The target is the N-terminal domain-containing protein of type II secretion system protein GspE, from an Omnitrophica bacterium, and the sequence shown may be one domain of it.

Target: MVYSRREIISKKQLFGQILLKRGLITDEQLRDALEAQKKYGGVLGEILVKLGYLTERDVVVALIVQCGFPYIAVNKYDIDPKVLTLLSEEKAKQFNAIPLDKVGDVLSVVMANPLDIATIEEIEKITNCKVATFIATKTEIEEAIKRCYSKKE

Starting minibinder: GITKERLEKIYDKFYKKVEEEKLTFEEALELMIEIMGEVIKEAKNEKEKTLVRRFLNRGDLFLNYKYPKEAGEKVEKAFDKLLKKIDKK

Here is the predicted structure of the unmutated complex.
Amino acid sequence: MVYSRREIISKKQLFGQILLKRGLITDEQLRDALEAQKKYGGVLGEILVKLGYLTERDVVVALIVQCGFPYIAVNKYDIDPKVLTLLSEEKAKQFNAIPLDKVGDVLSVVMANPLDIATIEEIEKITNCKVATFIATKTEIEEAIKRCYSKKE
Amino acid sequence: GITKERLEKIYDKFYKKVEEEKLTFEEALELMIEIMGEVIKEAKNEKEKTLVRRFLNRGDLFLNYKYPKEAGEKVEKAFDKLLKKIDKK
């Protein structure tokens, strides 16, 4: 089962509202982050972390609890090398994502930003799979990419 | 013996049962734990242990995706115990 484009857009709109409602950020902090996003691009959660308004963990918890993205402790995974070849190391770094498993035509992918519709669509095109999205922190994913793609198997 | 093809068939039966019988999280977790217990006992060497660890990963992904509100820590604790059993063989 995978989220549709419309479902992801809805979750993206909900993410900012939930941060405000739970008092994790102020209206001013959200405006600062949205203004930075408009000017420089980028992912709202990452911008909020960069600005010091949230931690990476705060972003992940919000995405799990309020938007329904399942968390996976990717550092514990032994990923089949055949699955890793579906997405090159260069693309994995570019996308902040790593493939975990393929069952039929569904590819489970852990991403730092599961709200990035364009990246999900690119992964679907590259792999010819439907993507089931999981979340981990950017740091966890970077460490997993380093560990998994360096093994040469 | 344990092969990738056999584990995929076991997973397909598990998946179908969860979907067709509309199992609750607790029912699905208990069933997966039972399946993993049997599969772990059959693993004889490091190649088979690796296949079983990946099969456990697949179960973890499924349960977290299907039951995102219920899973989390309960699945983690159950599967950590199963991983320790695999590692001790």

The site spans the target's M1 and V2, a mostly looped stretch from G68 to P81, and strands that include L100 to V103 and A132 to F134. The 89-residue binder meets it mainly through helix 3, with further contacts from helices 1 and 4. All structures and binding outcomes here are computed, not measured. Each step changes the binder and is compared with the working design, the best one so far.

## Step 1: position 61

What does L61->Y do in helix 3?

Result: The variant is predicted to bind more weakly, and its placement is uncertain. The leucine sits among the target's I72, Y77, L100 and F134. A bulkier ring with a polar hydroxyl may suit this hydrophobic patch poorly.

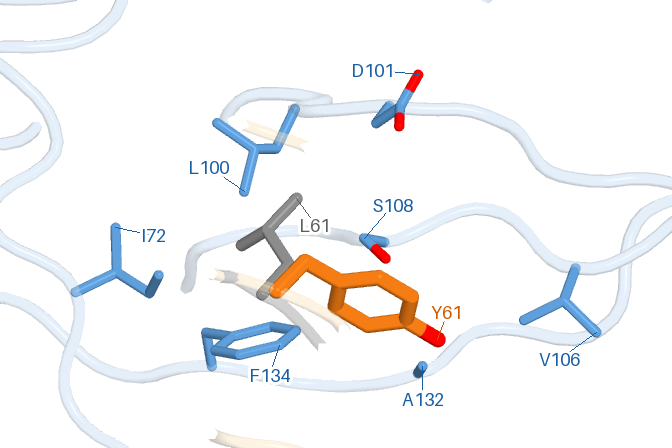
L61->Y near target I72, L100 and F134, with the old side chain gray, the new one orange and target residues blue. Only one of the repeated predictions is pictured each time, with dashes for its possible hydrogen bonds; some don't hold up in repeat predictions, and the text doesn't count them.

## Step 2: positions 57 and 84

What comes of N57->Q/K84->E, in helices 3 and 4?

Result: The modelled interface improves greatly, and both changes enter the working design. Like asparagine, Q57 rests against target Y77 and hydrogen bonds to the backbone of target D78, but the longer side chain also lies against D78. Position 84 stays clear of the target. The added reach may help, though this step cannot separate the changes.

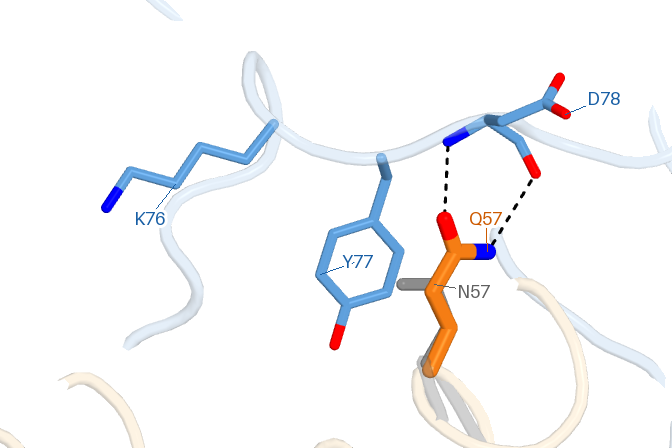
N57->Q beside target K76, Y77 and D78.

## Step 3: position 37

How does G37->E fare in helix 2?

Result: Predicted binding tightens, and the change is kept. Neither residue makes lasting contact with the target, so any explanation is indirect. Glutamate favors a helix more than glycine does and may steady the fold.

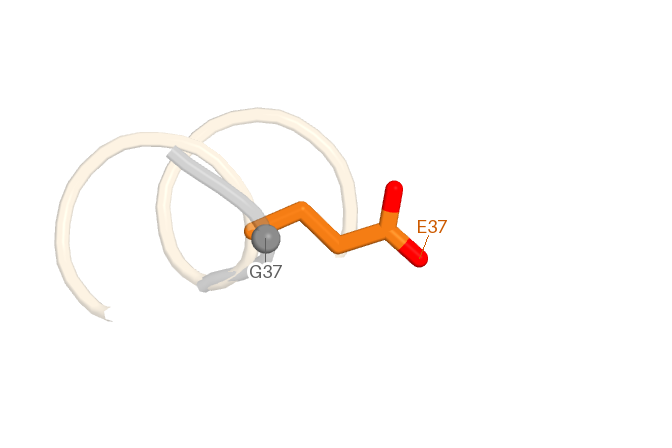
G37->E, with no target residue close enough to draw.

## Step 4: positions 60 and 65

What happens with D60->E/Y65->L, both in helix 3?

Result: The modelled interface deteriorates. E60 gives up the aspartate's hydrogen bond to target Y77 and leans on target I72, which binder N64 no longer touches. L65 still meets the target's A132 and F134 but loses the tyrosine's packing and backbone hydrogen bonds with M1 and V2. A new bond from binder Q57 to the backbone of target K76 apparently does not compensate.

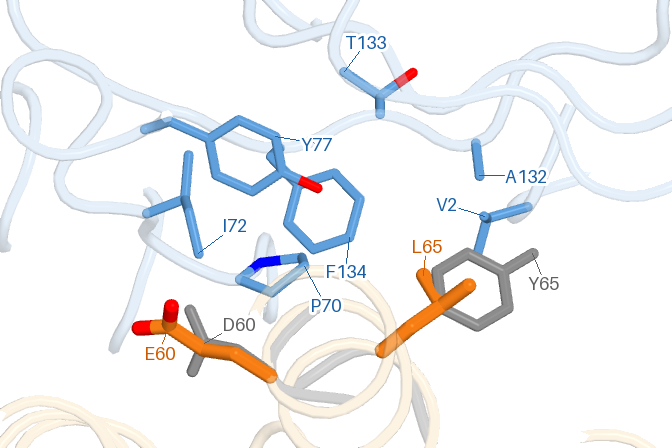
D60->E/Y65->L near target V2, I72, Y77 and F134.

## Step 5: positions 54 and 57

How does helix 3 respond to R54->A/Q57->E?

Result: Much weaker binding is predicted, with no reliable placement of the binder. Alanine cannot replace the arginine's salt bridge to target D78 or its contact with target D80. Glutamate also brings negative charge toward these aspartates, so either change could be responsible.

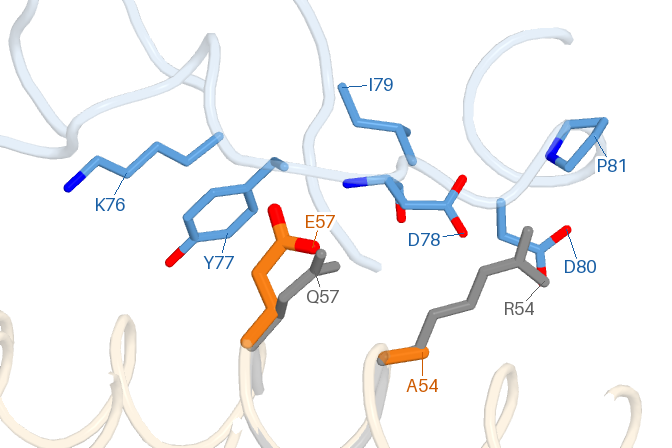
R54->A/Q57->E laid onto the earlier design's pose, near target Y77, D78 and D80.

## Step 6: positions 60 and 61

What follows from D60->L/L61->F in helix 3?

Result: This pair is predicted to bind more weakly. L60 touches target Y77 but cannot hydrogen bond to it, and F61 trades contact with target F134 for D101, a poorer partner for a hydrophobic ring. Elsewhere, binder F79 reaches target Y77, while binder Q57 stops packing against target D78.

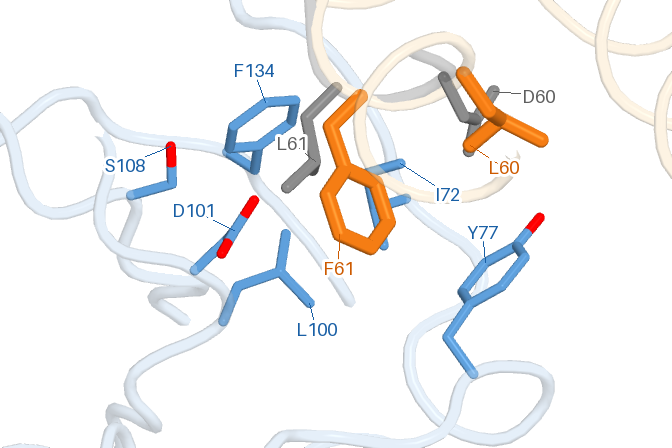
D60->L/L61->F among target I72, Y77, D101 and F134.

## Step 7: positions 50 and 57

What is the effect of T50->I/Q57->N in helix 3?

Result: The modelled interface deteriorates sharply. Position 50 only grazes target D78 with either side chain. N57 keeps its backbone hydrogen bond to that residue but no longer lies against it, the one evident difference in contacts.

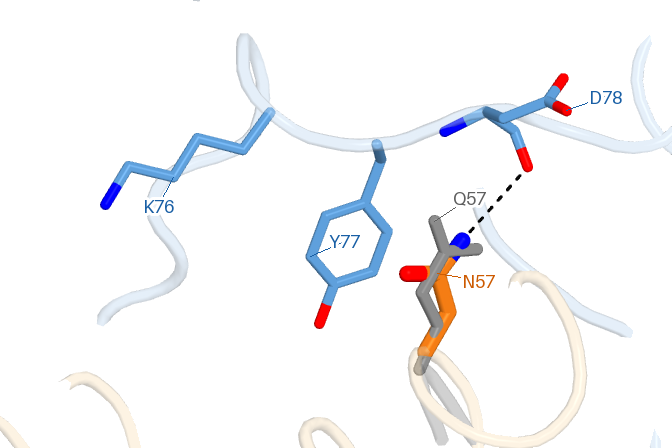
Q57->N near target K76, Y77 and D78.

## Step 8: position 57

What does Q57->N do alone?

Result: Predicted binding is again far weaker. The asparagine still touches target Y77 and bonds to the backbone of target D78, but packing against D78 is lost. Glutamine's extra methylene therefore seems valuable in this working design, and it probably contributed to the gain in step 2.

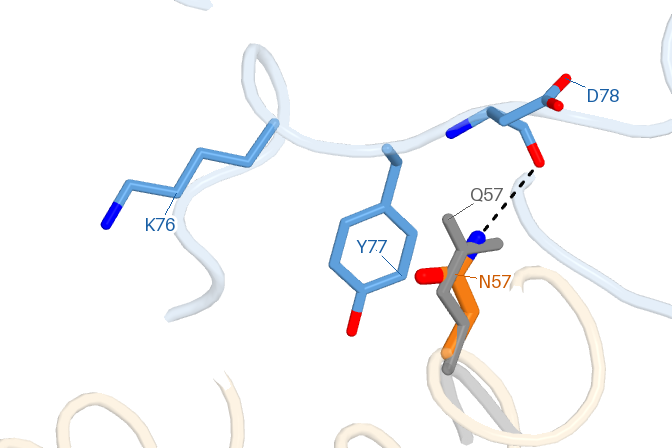
Q57->N alone, beside target Y77 and D78.

## Step 9: position 24

What about T24->S, in a binder loop?

Result: Predicted binding is essentially unchanged, and the working design keeps threonine. Both residues are small and polar, and neither engages the target.

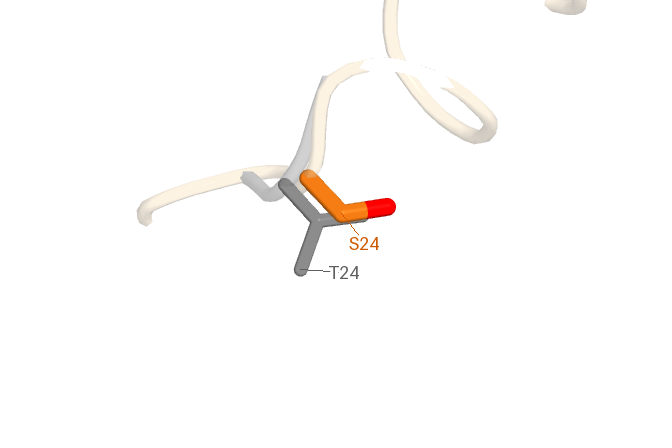
T24->S, with no target residue within drawing range.

## Step 10: positions 59 and 68

How does G59->L/P68->V fare, in helix 3 and the loop after it?

Result: The variant is predicted to bind more tightly and becomes the working design. V68 settles against target P70, whereas proline only brushed target G68. L59 has no lasting target contact but may stiffen its helix. Binder R53 gains a salt bridge to target D78, binder Q57 a backbone hydrogen bond to target Y77, and binder F79 contact with target K76. Binder Y11 eases away from target V103.

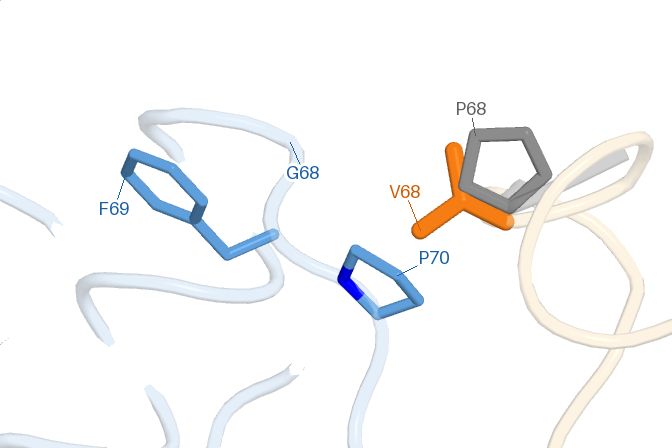
P68->V beside target G68, F69 and P70.

## Step 11: positions 54 and 76

What happens with R54->K/E76->R, in helices 3 and 4?

Result: Weaker binding is predicted. K54 still touches target D80 but lacks the arginine's salt bridges to target D78 and D80, and binder R53 loses its bridge too. Reversing the charge at binder position 76 removes the bridge to target K76, leaving only a glancing contact with target Y71. Either set of lost charge pairs could matter.

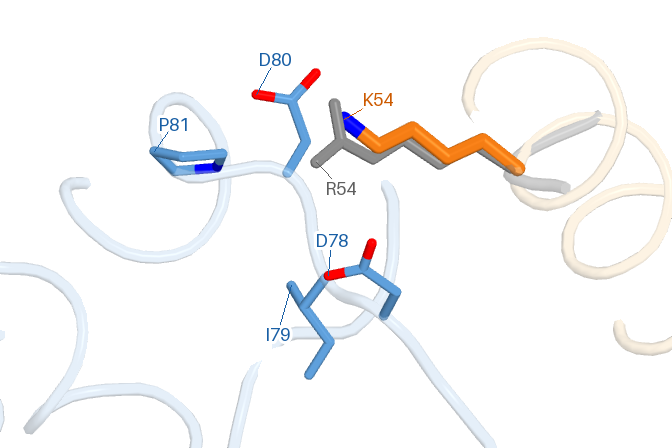
R54->K near target D78 and D80.

## Step 12: positions 58 and 64

What comes of R58->F/N64->E in helix 3?

Result: The modelled interface deteriorates severely, and the binder's position becomes doubtful. R58 pairs with target D101, hydrogen bonds to the backbone of target K102 and lies against target V103. Phenylalanine can supply neither polar interaction. E64 also puts a charge where asparagine touches the hydrophobic target I72, so the cause may be shared.

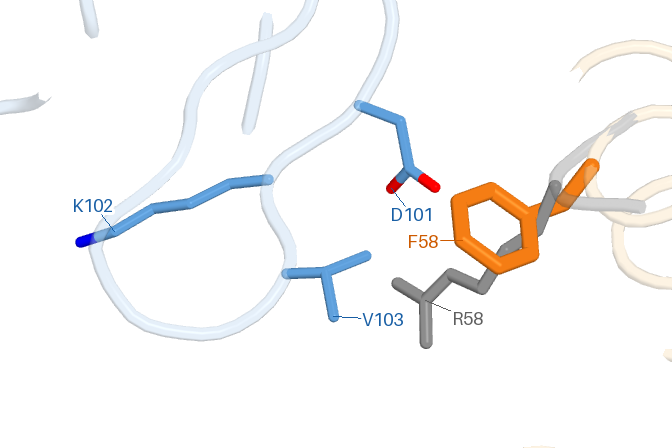
R58->F laid onto the earlier design's pose, near target D101, K102 and V103.

## Step 13: position 68

What does V68->P do in the loop?

Result: The modelled interface is about as good as before, and valine stays. Proline only skims target G68 and P70, so valine's closer contact with P70 seems to add little. This points to G59->L as the likelier source of the gain in step 10.

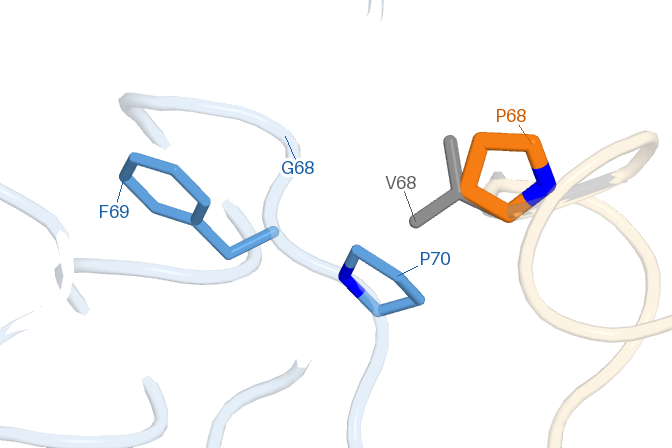
V68->P beside target G68, F69 and P70.

## Step 14: position 61

How does L61->F fare alone?

Result: It is predicted to bind far more weakly. The ring keeps the target's I72, Y77 and L100 but again exchanges F134 for D101. Binder R53 loses its bridge to target D78, while binder Q57 and D60 each lose an interaction with target Y77. With tyrosine also faring poorly, an aromatic ring seems too bulky for helix 3 to seat well.

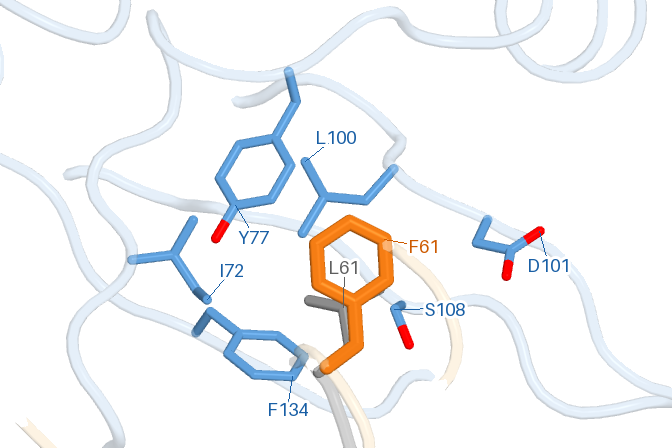
L61->F among target I72, L100, D101 and F134.

## Step 15: positions 60 and 83

What follows from D60->K/L83->Y, in helices 3 and 4?

Result: Predicted binding weakens greatly. K60 leaves target Y77, losing the hydrogen bond, and rests on target I72. Y83 loses the leucine's faint touch on target K76. The salt bridges from binder R53 and E76 also disappear, as does binder N64's contact with I72. Every replacement of D60 has broken its bond to Y77, though none was tried alone.

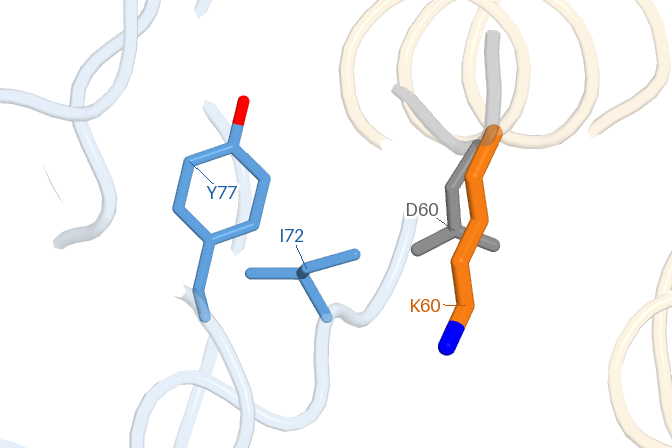
D60->K near target I72 and Y77.

## Step 16: positions 11 and 68

What is the effect of Y11->L/V68->N, in helix 1 and the loop after helix 3?

Result: The modelled interface deteriorates. N68 keeps contact with target P70 and adds a hydrogen bond to the backbone of target G68. However, L11 loses a marginal contact with target V103, and binder D60 stops packing against target Y77. These small shifts do not clearly explain the outcome.

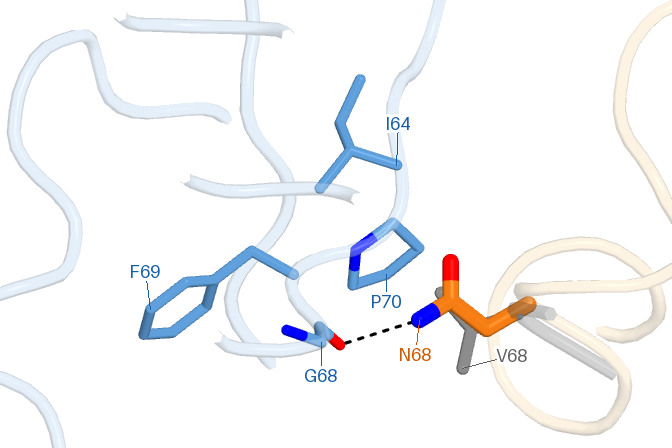
V68->N near target G68, F69 and P70.

## Step 17: positions 54 and 57

How does helix 3 respond to R54->Q/Q57->Y?

Result: A large loss of binding is predicted, and no dependable pose emerges. Neutral Q54 cannot form salt bridges with target D78 and D80. Tyrosine at 57 may be too large to reproduce the glutamine's fit against target Y77 and D78.

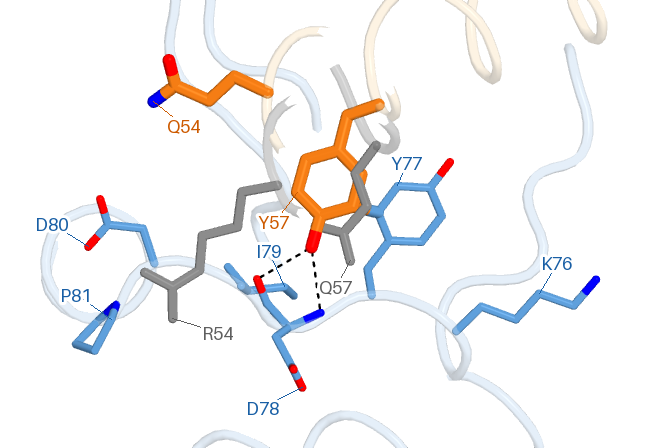
R54->Q/Q57->Y near target Y77, D78 and D80.

## Step 18: positions 43 and 57

What happens with A43->V/Q57->N, in a loop and helix 3?

Result: Predicted binding hardly moves, and neither change is kept. Position 43 lies away from the target. N57 retains its hydrogen bonds to target Y77 and D78 and again loses packing against D78, but binder R53 now lies against that residue. This may compensate, suggesting that glutamine's advantage depends on its surroundings, although V43 could also play a part.

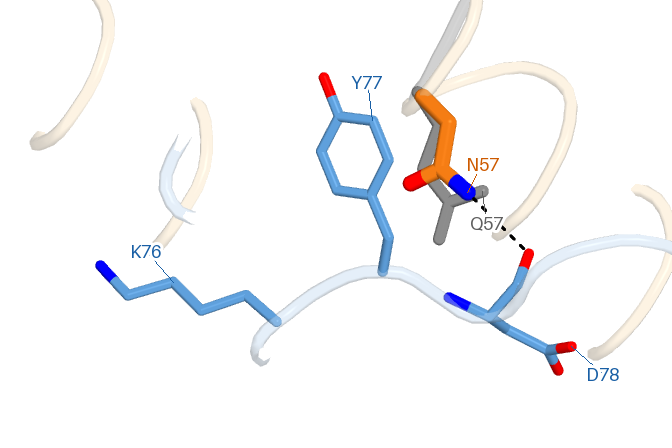
Q57->N beside target K76, Y77 and D78.

## What the target wants

The best design comes from step 10 and carries G37->E/N57->Q/G59->L/P68->V/K84->E. It is predicted, with a confidently modelled interface, to bind far more tightly than the starting design.

Final design: GITKERLEKIYDKFYKKVEEEKLTFEEALELMIEIMEEVIKEAKNEKEKTLVRRFLQRLDLFLNYKYVKEAGEKVEKAFDKLLEKIDKK

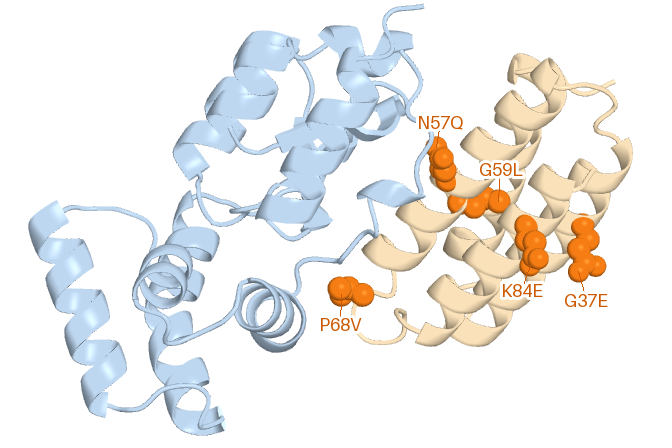
The whole final complex, with the target pale blue, the binder pale orange and side chains that differ from the start as orange spheres.

The predictions favor a helix 3 with leucine at 61, fitted among the target's I72, Y77, L100 and F134, and charged partners around it. Binder R53 and R54 meet target D78, R54 also meets target D80, and binder R58 meets target D101. From helix 4, binder E76 and D80 pair with target K76, while F79 lies against target K76 and Y77.

At binder position 57, glutamine is the most dependable choice for the target's Y77 and D78. The models also favor the short, hydrogen-bonding D60 beside target Y77, the neutral N64 against target I72, and Y65 reaching target M1, A132 and F134. Position 68 accepts valine or proline. Replacing the helical glycines at 37 and 59 appears helpful even without direct contact.

The clearest thing to avoid is an aromatic ring at 61. The predictions also disfavor removing the arginines at 54 and 58, reversing the charge at 76, or replacing D60 or Y65, although that evidence comes from paired changes.